Side-chain choices for a minibinder against a phage portal protein

A phenylalanine on a loop stands out at the binding site of our target, the phage portal protein from Chloroflexota, because nearly every other residue there lies in a helix. We follow a ranked series of variants of a 64-residue helical minibinder, comparing each candidate with the best design so far. Every structure and binding verdict here comes from computation, not experiment.

Target sequence: MYQTSYPRSNNRQQEVTREYSRILSAAVVSAQFRQMLLSNPGMALTAGFGGEKFQLNNEDRNRLTEIRATTLADFASQLNIAMKAPVMGRSAVAAD

Starting design: SEEEFKKEAKKLMYLLYLHFTGKGKKKNKEKFYKELLESIFTVLKSFPQKKVDAFIDKFEKILN

Computed backbone of the complex, before any changes:
């Protein structure tokens, strides 16, 4: 196994960080986009913001569309948790 | 902690200003976006919901 054999992982993480920051920034400054993101995140991601679309692969897009939140703070909190620790042992320990 | 909130909110406002004006992403786009995202998370998670909501409403008016 070789560390340099994963350059696409690094680039993908950088792209996800960029796109998620663009999405959350749009939600902070636009009540209309924020409402759409909270009520129908798939539609919000397809619509884009400021005349530009968001560029996420299906896995990173689906992560957003699975979030169910009524406030932007809650949405961001769930997203942050999903980004930092996809397996915090919660699926194995919490018996959910 | 009122002072801590003002500091973090002011930082986020500045980063958002740089983001939407295009001034902050010349050679260090990846670092800028990481800093922006972390600042958003910090403000939204670290402070009471009422303060966060008021900040979002006030900032929206400043930019628009």
């Amino acid at each position: 196994m070789y560390q340099t054999s994963y350059p696409r992982s690094n680039n993908r993480q950088q792209e996800v960080t960029r796109e998620y920051s663009r999405i959350l920034s749009a939600a902070v400054v636009s009540a209309q986009f924020r409402q759409m993101l909270l009520s129908n995140p798939g539609m919000a991601l397809t619509a884009g913001f400021g005349g530009e679309k968001f560029q996420l692969n299906n896995e990173d897009r689906n992560r957003l569309t699975e979030i169910r939140a009524t406030t932007l703070a809650d949405f961001a909190s769930q997203l942050n948790i999903a980004m930092k620790a996809p397996v915090m042992g919660r699926s194995a320990v919490a018996a959910d | 902690s009122e002072e801590e909130f003002k500091k973090e909110a002011k930082k986020l406002m500045y980063l958002l200003y740089l983001h939407f004006t295009g001034k902050g992403k010349k050679k260090n786009k990846e670092k800028f976006y990481k800093e922006l995202l972390e600042s958003i998370f910090t403000v939204l998670k670290s402070f009471p919901q009422k303060k966060v909501d008021a900040f979002i409403d006030k900032f929206e008016k400043i930019l628009n």

The binder's second helix supplies most of the interface, lying against the target's Gln14 to Leu24 and Leu72 to Met83 stretches. The first helix reaches the loop residue, target Phe49, and the third covers target Val28 and Val29.

Phe20→Tyr, in the binder's first helix, leaves predicted affinity essentially unchanged. Both rings rest against target Ser25, Val29 and Phe49, and the new hydroxyl forms a hydrogen bond to the backbone of target Ala26. Meanwhile, binder Leu44 loses target Ala76, and binder Phe59 and Glu60 lose target Val29. These losses may offset the new bond, and Phe20 stays.

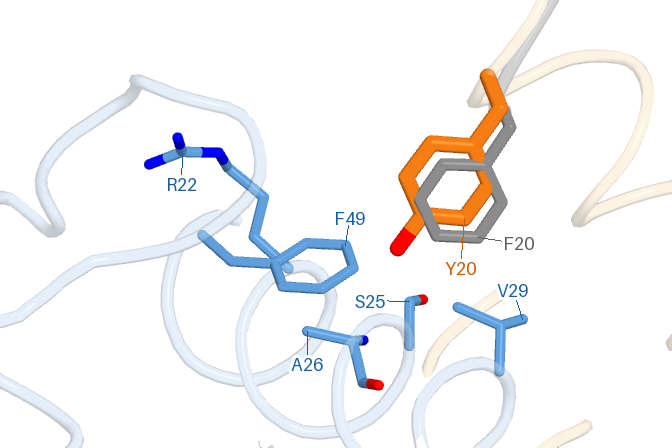
Phe20→Tyr, with the old side chain in gray, the new one in orange, and target Arg22, Ser25, Ala26, Val29 and Phe49 in blue. The close-ups each come from a single predicted structure, whose polar contacts are dashed; the text goes by what most predictions agree on, which may be fewer bonds.

Tyr33→His, in the second helix, is predicted to be tolerated, without gain. Tyrosine lies against target Arg18; histidine keeps that contact, adds target Thr17 and hydrogen-bonds to target Ser21. Binder Leu44 and Glu60 lose target Ala76 and Val29, respectively. An interface hydrogen bond replaces bonds to water, so its net value may be small. The mutation is not kept.

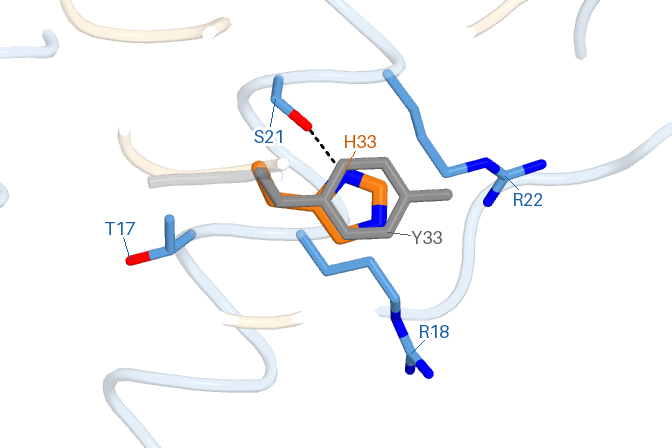
Tyr33→His beside target Thr17, Arg18, Ser21 and Arg22.

Glu30→Ala, earlier in the same helix, is computed to be neutral. Alanine touches target Gln14 just as glutamate does, which suggests that the carboxylate contributes little here. The starting design remains the best so far.

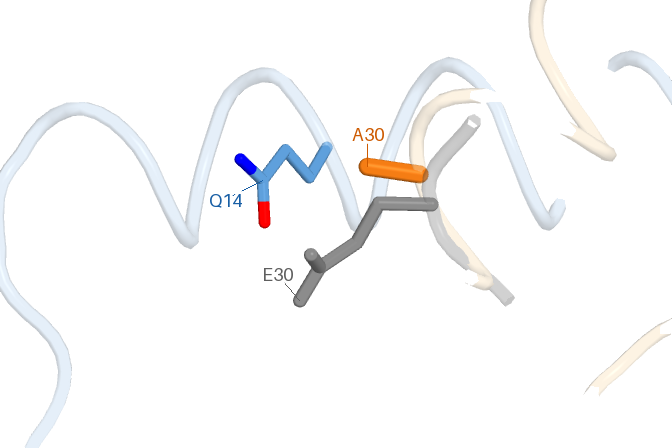
Glu30→Ala next to target Gln14.

With Gln49→Ser, in the third helix, predicted affinity decreases sharply. Glutamine only grazes target Thr71 and Ala73, whereas serine settles against Thr71, a loop residue. Elsewhere, binder Leu37 loses target Met83. That lost hydrophobic contact may matter, but the contacts do not explain so large a drop. Gln49 is retained.

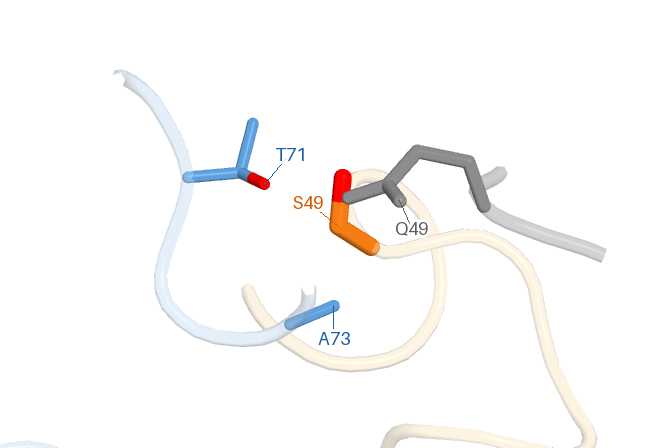
Gln49→Ser with target Thr71 and Ala73.

The candidate carrying Glu30→His is neither a better nor a poorer predicted binder. Histidine keeps the contact with target Gln14 and extends to target Thr17, which binder Tyr33 now touches too. Since glutamate, alanine and histidine fare alike, this edge of the interface seems fairly indifferent to size and charge. Glu30 stays.

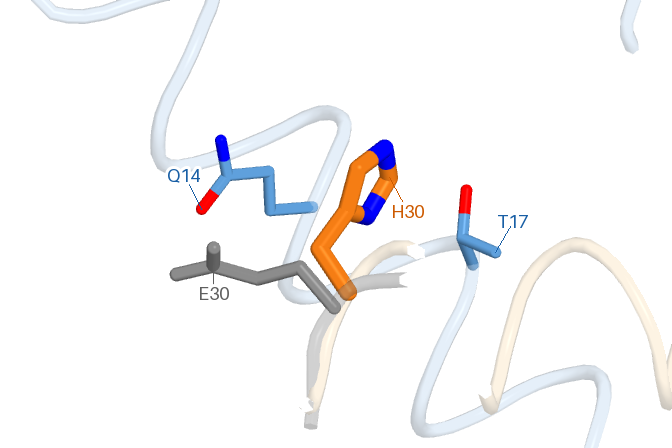
Glu30→His near target Gln14 and Thr17.

Leu37→Arg, in the second helix, is predicted to be severely damaging. Leucine sits among target Thr17, Tyr20, Ser21 and Met83, bridging both helical stretches. With arginine, the binder cannot be placed reliably on the target, so there are no new contacts to read. A long, charged side chain probably fits poorly into this partly nonpolar space, where it would have to shed water. Leucine is retained.

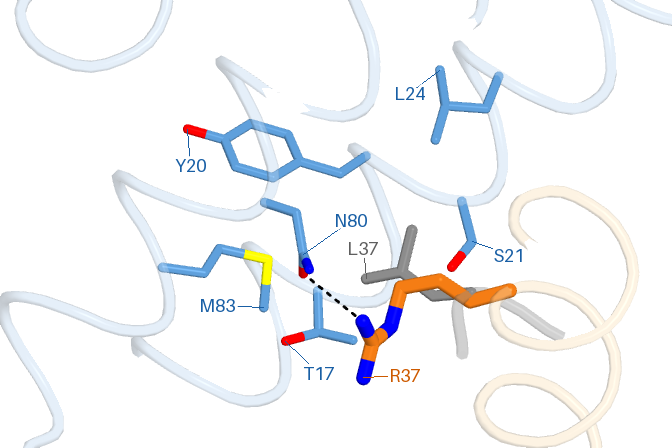
Leu37→Arg shown with target Thr17, Tyr20, Ser21, Leu24, Asn80 and Met83.

Predicted affinity holds steady with Tyr33→Asn. The small amide still meets target Arg18, while binder His19 gains target Arg22 and binder Leu44 loses target Ala76. Taken with the histidine variant, this suggests that position 33 does not need an aromatic ring. The mutation is not carried forward.

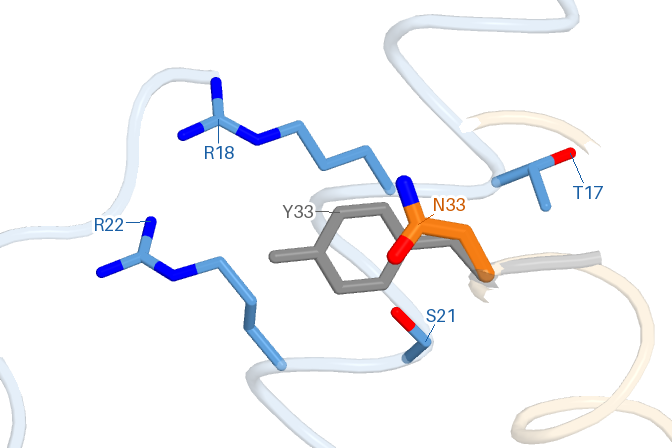
Tyr33→Asn alongside target Thr17, Arg18, Ser21 and Arg22.

Leu16→Ile, in the first helix, makes no appreciable difference to predicted binding. Moving the side chain's branch point closer to the backbone trades a contact with target Ser25 for one with target Val28. The exchange appears to be an even one, and Leu16 stays.

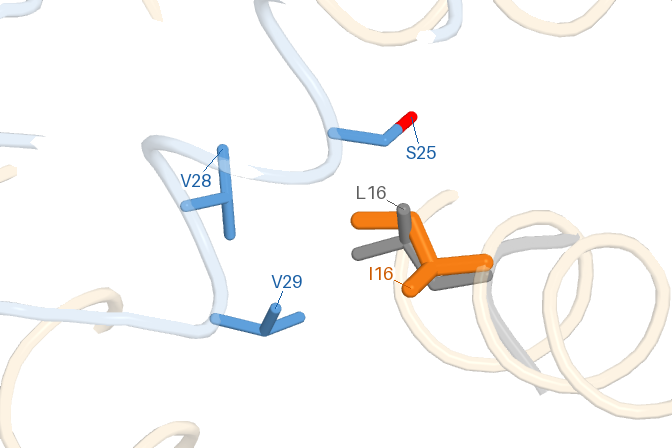
Leu16→Ile with target Ser25, Val28 and Val29.

Leu36→Arg, in the second helix, gives a far poorer predicted binder. Leucine leans on target Ser21, and the arginine variant yields no trustworthy arrangement of the complex. So modest a contact hardly explains the result. Leucine may also support the binder's own helix packing, or the added positive charge may sit badly near target Arg22. The candidate is set aside.

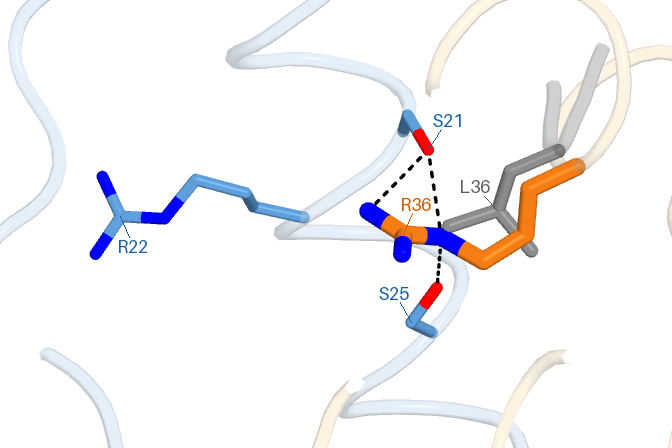
Leu36→Arg shown with target Ser21, Arg22 and Ser25.

Phe41→Tyr, further along the second helix, is computed to be neutral. Phenylalanine contacts target Leu24, Ala76, Asn80 and Met83. Tyrosine keeps all but Met83, and binder Leu44 loses target Ala76. The ring seems to preserve enough packing, with no evident benefit from the hydroxyl, so Phe41 remains.

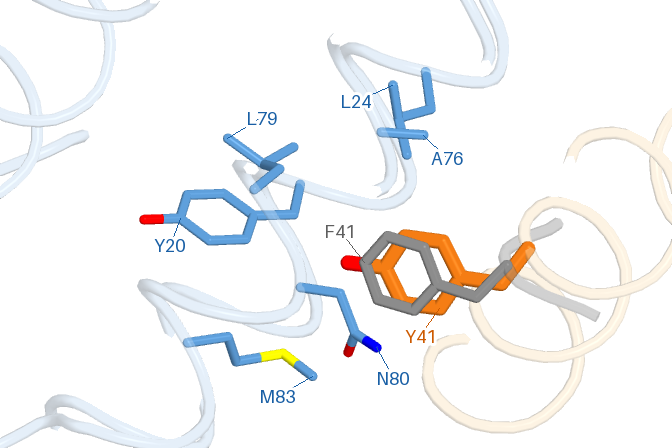
Phe41→Tyr among target Tyr20, Leu24, Ala76, Leu79, Asn80 and Met83.

Leu16→Met is predicted to be tolerated but no better. Where leucine touches target Ser25, the longer, flexible methionine also reaches target Val28 and Val29. Broader contact does not automatically raise predicted affinity: leucine, isoleucine and methionine all appear adequate here. The starting design is still the best so far.

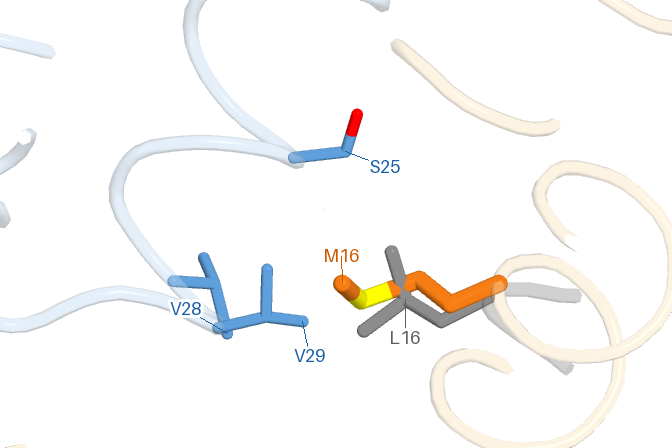
Leu16→Met beside target Ser25, Val28 and Val29.

With Phe41→Trp, predicted affinity stays about level. The larger indole keeps target Asn80 and Met83 but gives up Leu24 and Ala76, and binder Leu44 also loses target Ala76. The position apparently accommodates different aromatic rings, each sitting in its own way. Tryptophan is not adopted.

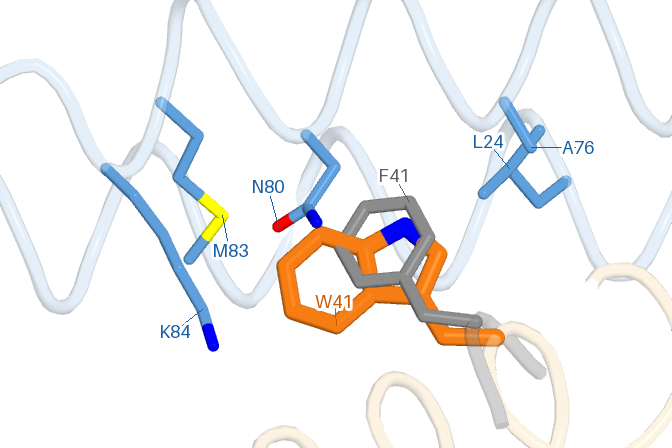
Phe41→Trp with target Leu24, Ala76, Asn80, Met83 and Lys84.

Leu36→Ile produces a comparable predicted binder. Leucine's contact with target Ser21 becomes a light brush against Ser21 and Ser25. Binder Ile40 gains target Val28, while binder Leu44 loses target Ala76. Set beside the arginine result, this suggests that nonpolar character matters more at position 36 than close contact with the serine. Leu36 stays.

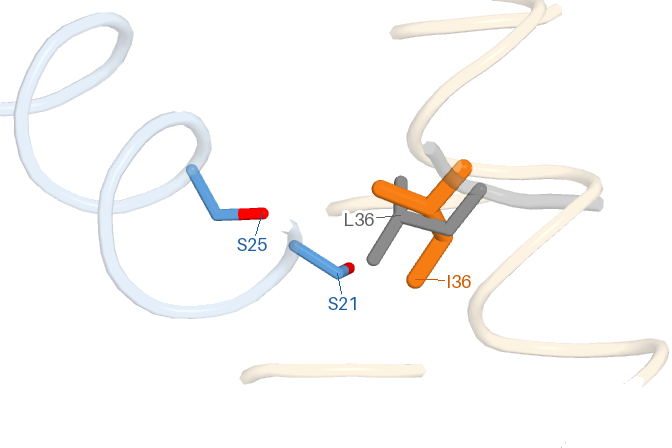
Leu36→Ile near target Ser21 and Ser25.

Leu44→Phe, late in the second helix, is computed to be neither favorable nor unfavorable. The ring keeps leucine's contacts with target Leu72, Ala73 and Ala76 and adds target Val28. Binder Tyr33 gains target Thr17, and binder Phe41 gains target Leu79. This nonpolar patch seems to have room for a ring, though leucine may already cover it well enough. The mutation is not kept.

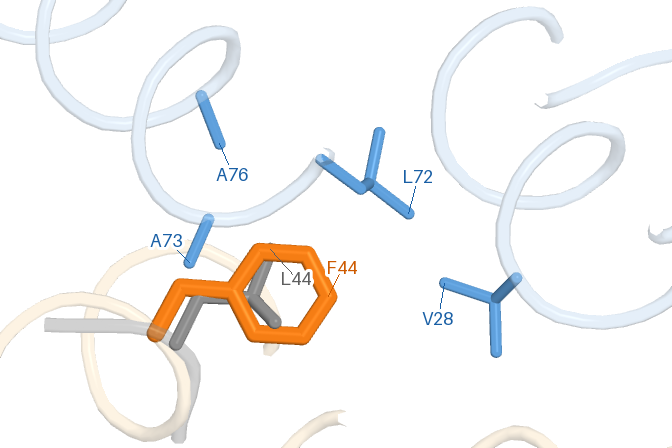
Leu44→Phe among target Val28, Leu72, Ala73 and Ala76.

His19→Ile, in the first helix, is computed to be unfavorable. Either side chain makes only glancing contact with target Arg22 and Ser25, so the contacts leave the decline unexplained. One possibility is that histidine suits these polar surroundings better than a purely nonpolar group does. His19 is retained.

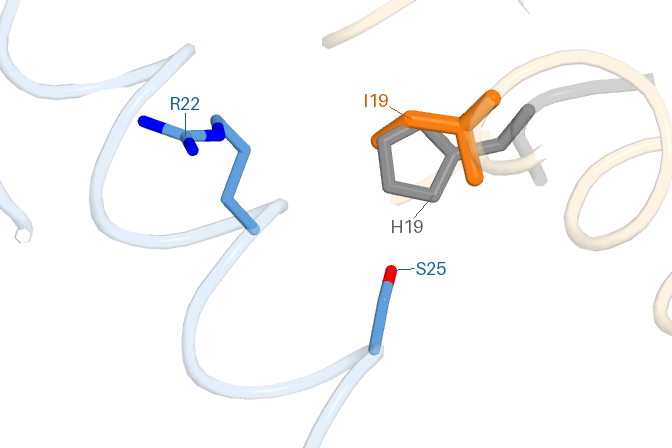
His19→Ile next to target Arg22 and Ser25.

With Lys45→Thr, late in the second helix, predicted affinity increases. Lysine touches target Ser77, whereas threonine fits against both Ala76 and Ser77. Binder Phe41 gains target Leu79, although binder Leu37, Leu44 and Glu60 lose target Met83, Ala73 and Val29, respectively. A compact side chain bearing a methyl and a hydroxyl plausibly matches an alanine and serine surface better than a long, charged one. This candidate becomes the best design so far, and Thr45 is carried forward.

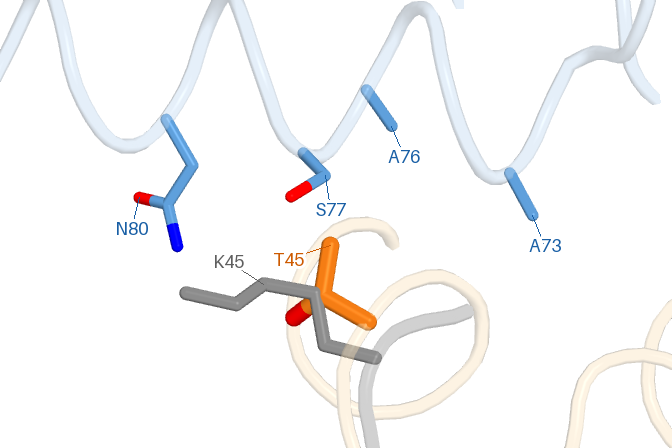
Lys45→Thr with target Ala73, Ala76, Ser77 and Asn80.

Ile56→Met, in the third helix of the Thr45 design, is predicted to be advantageous. Isoleucine contacts target Arg34 and Leu72; methionine keeps both and extends to target Val28. A hydrogen bond from binder Gln49 to target Thr71 and a salt bridge from binder Glu60 to target Arg34 disappear. The added nonpolar packing may outweigh those polar links. Met56 joins Thr45 in the best design so far.

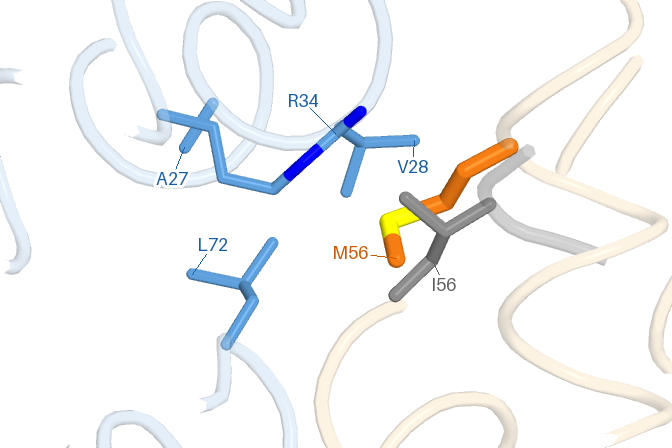
Ile56→Met beside target Ala27, Val28, Arg34 and Leu72.

Met56→Gln makes that design a poorer predicted binder. Glutamine retains target Arg34 but loses methionine's contacts with target Val28 and Leu72. The two side chains are similar in length, so polarity is the likely cause. Together with the isoleucine comparison, this suggests that the position rewards both reach and nonpolar character. Met56 stays.

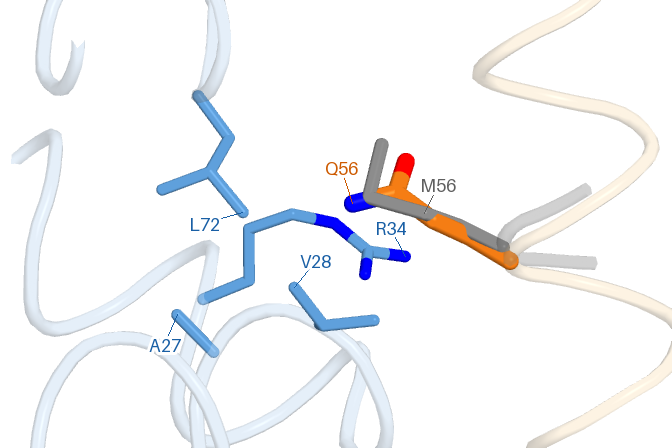
Met56→Gln with target Ala27, Val28, Arg34 and Leu72.

The best design overall carries Lys45→Thr and Ile56→Met. It is a far better predicted binder than the starting design, and its interface is modelled with confidence.

Final design: SEEEFKKEAKKLMYLLYLHFTGKGKKKNKEKFYKELLESIFTVLTSFPQKKVDAFMDKFEKILN

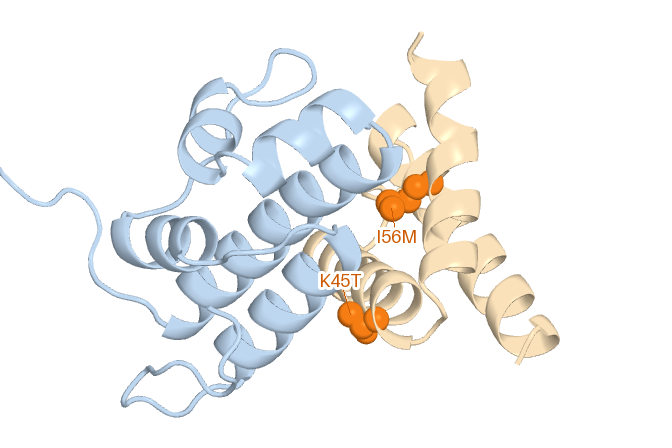
The whole final complex, with the target in pale blue, the binder in pale orange, and the side chains from Lys45→Thr and Ile56→Met as orange spheres.

Against this target, the predictions favor a largely nonpolar face centered on the binder's second helix. In the final model, binder Leu37, Ile40, Phe41 and Leu44 together cover target Tyr20, Leu24, Val28, Leu72, Ala76, Leu79 and Met83, while binder Phe20, Phe59 and Leu63 gather around target Val29. The roles of binder positions 40, 59 and 63 rest on contacts alone, since no candidate varies them. Compact threonine is preferred at binder position 45, against target Ala76 and Ser77, and long, nonpolar methionine at position 56, between target Val28 and Leu72.

The predictions leave some freedom elsewhere in the binder: the aromatic rings tried at 20 and 41, the nonpolar residues at 16, 36 and 44, and quite varied side chains at 30 and 33 are all tolerated. They advise against arginine at 36 or 37, serine in place of Gln49, isoleucine in place of His19, and glutamine at 56. Overall, they favor keeping the nonpolar center intact and matching each side chain's length and polarity to the surface it faces, since an extra contact or hydrogen bond need not raise predicted affinity.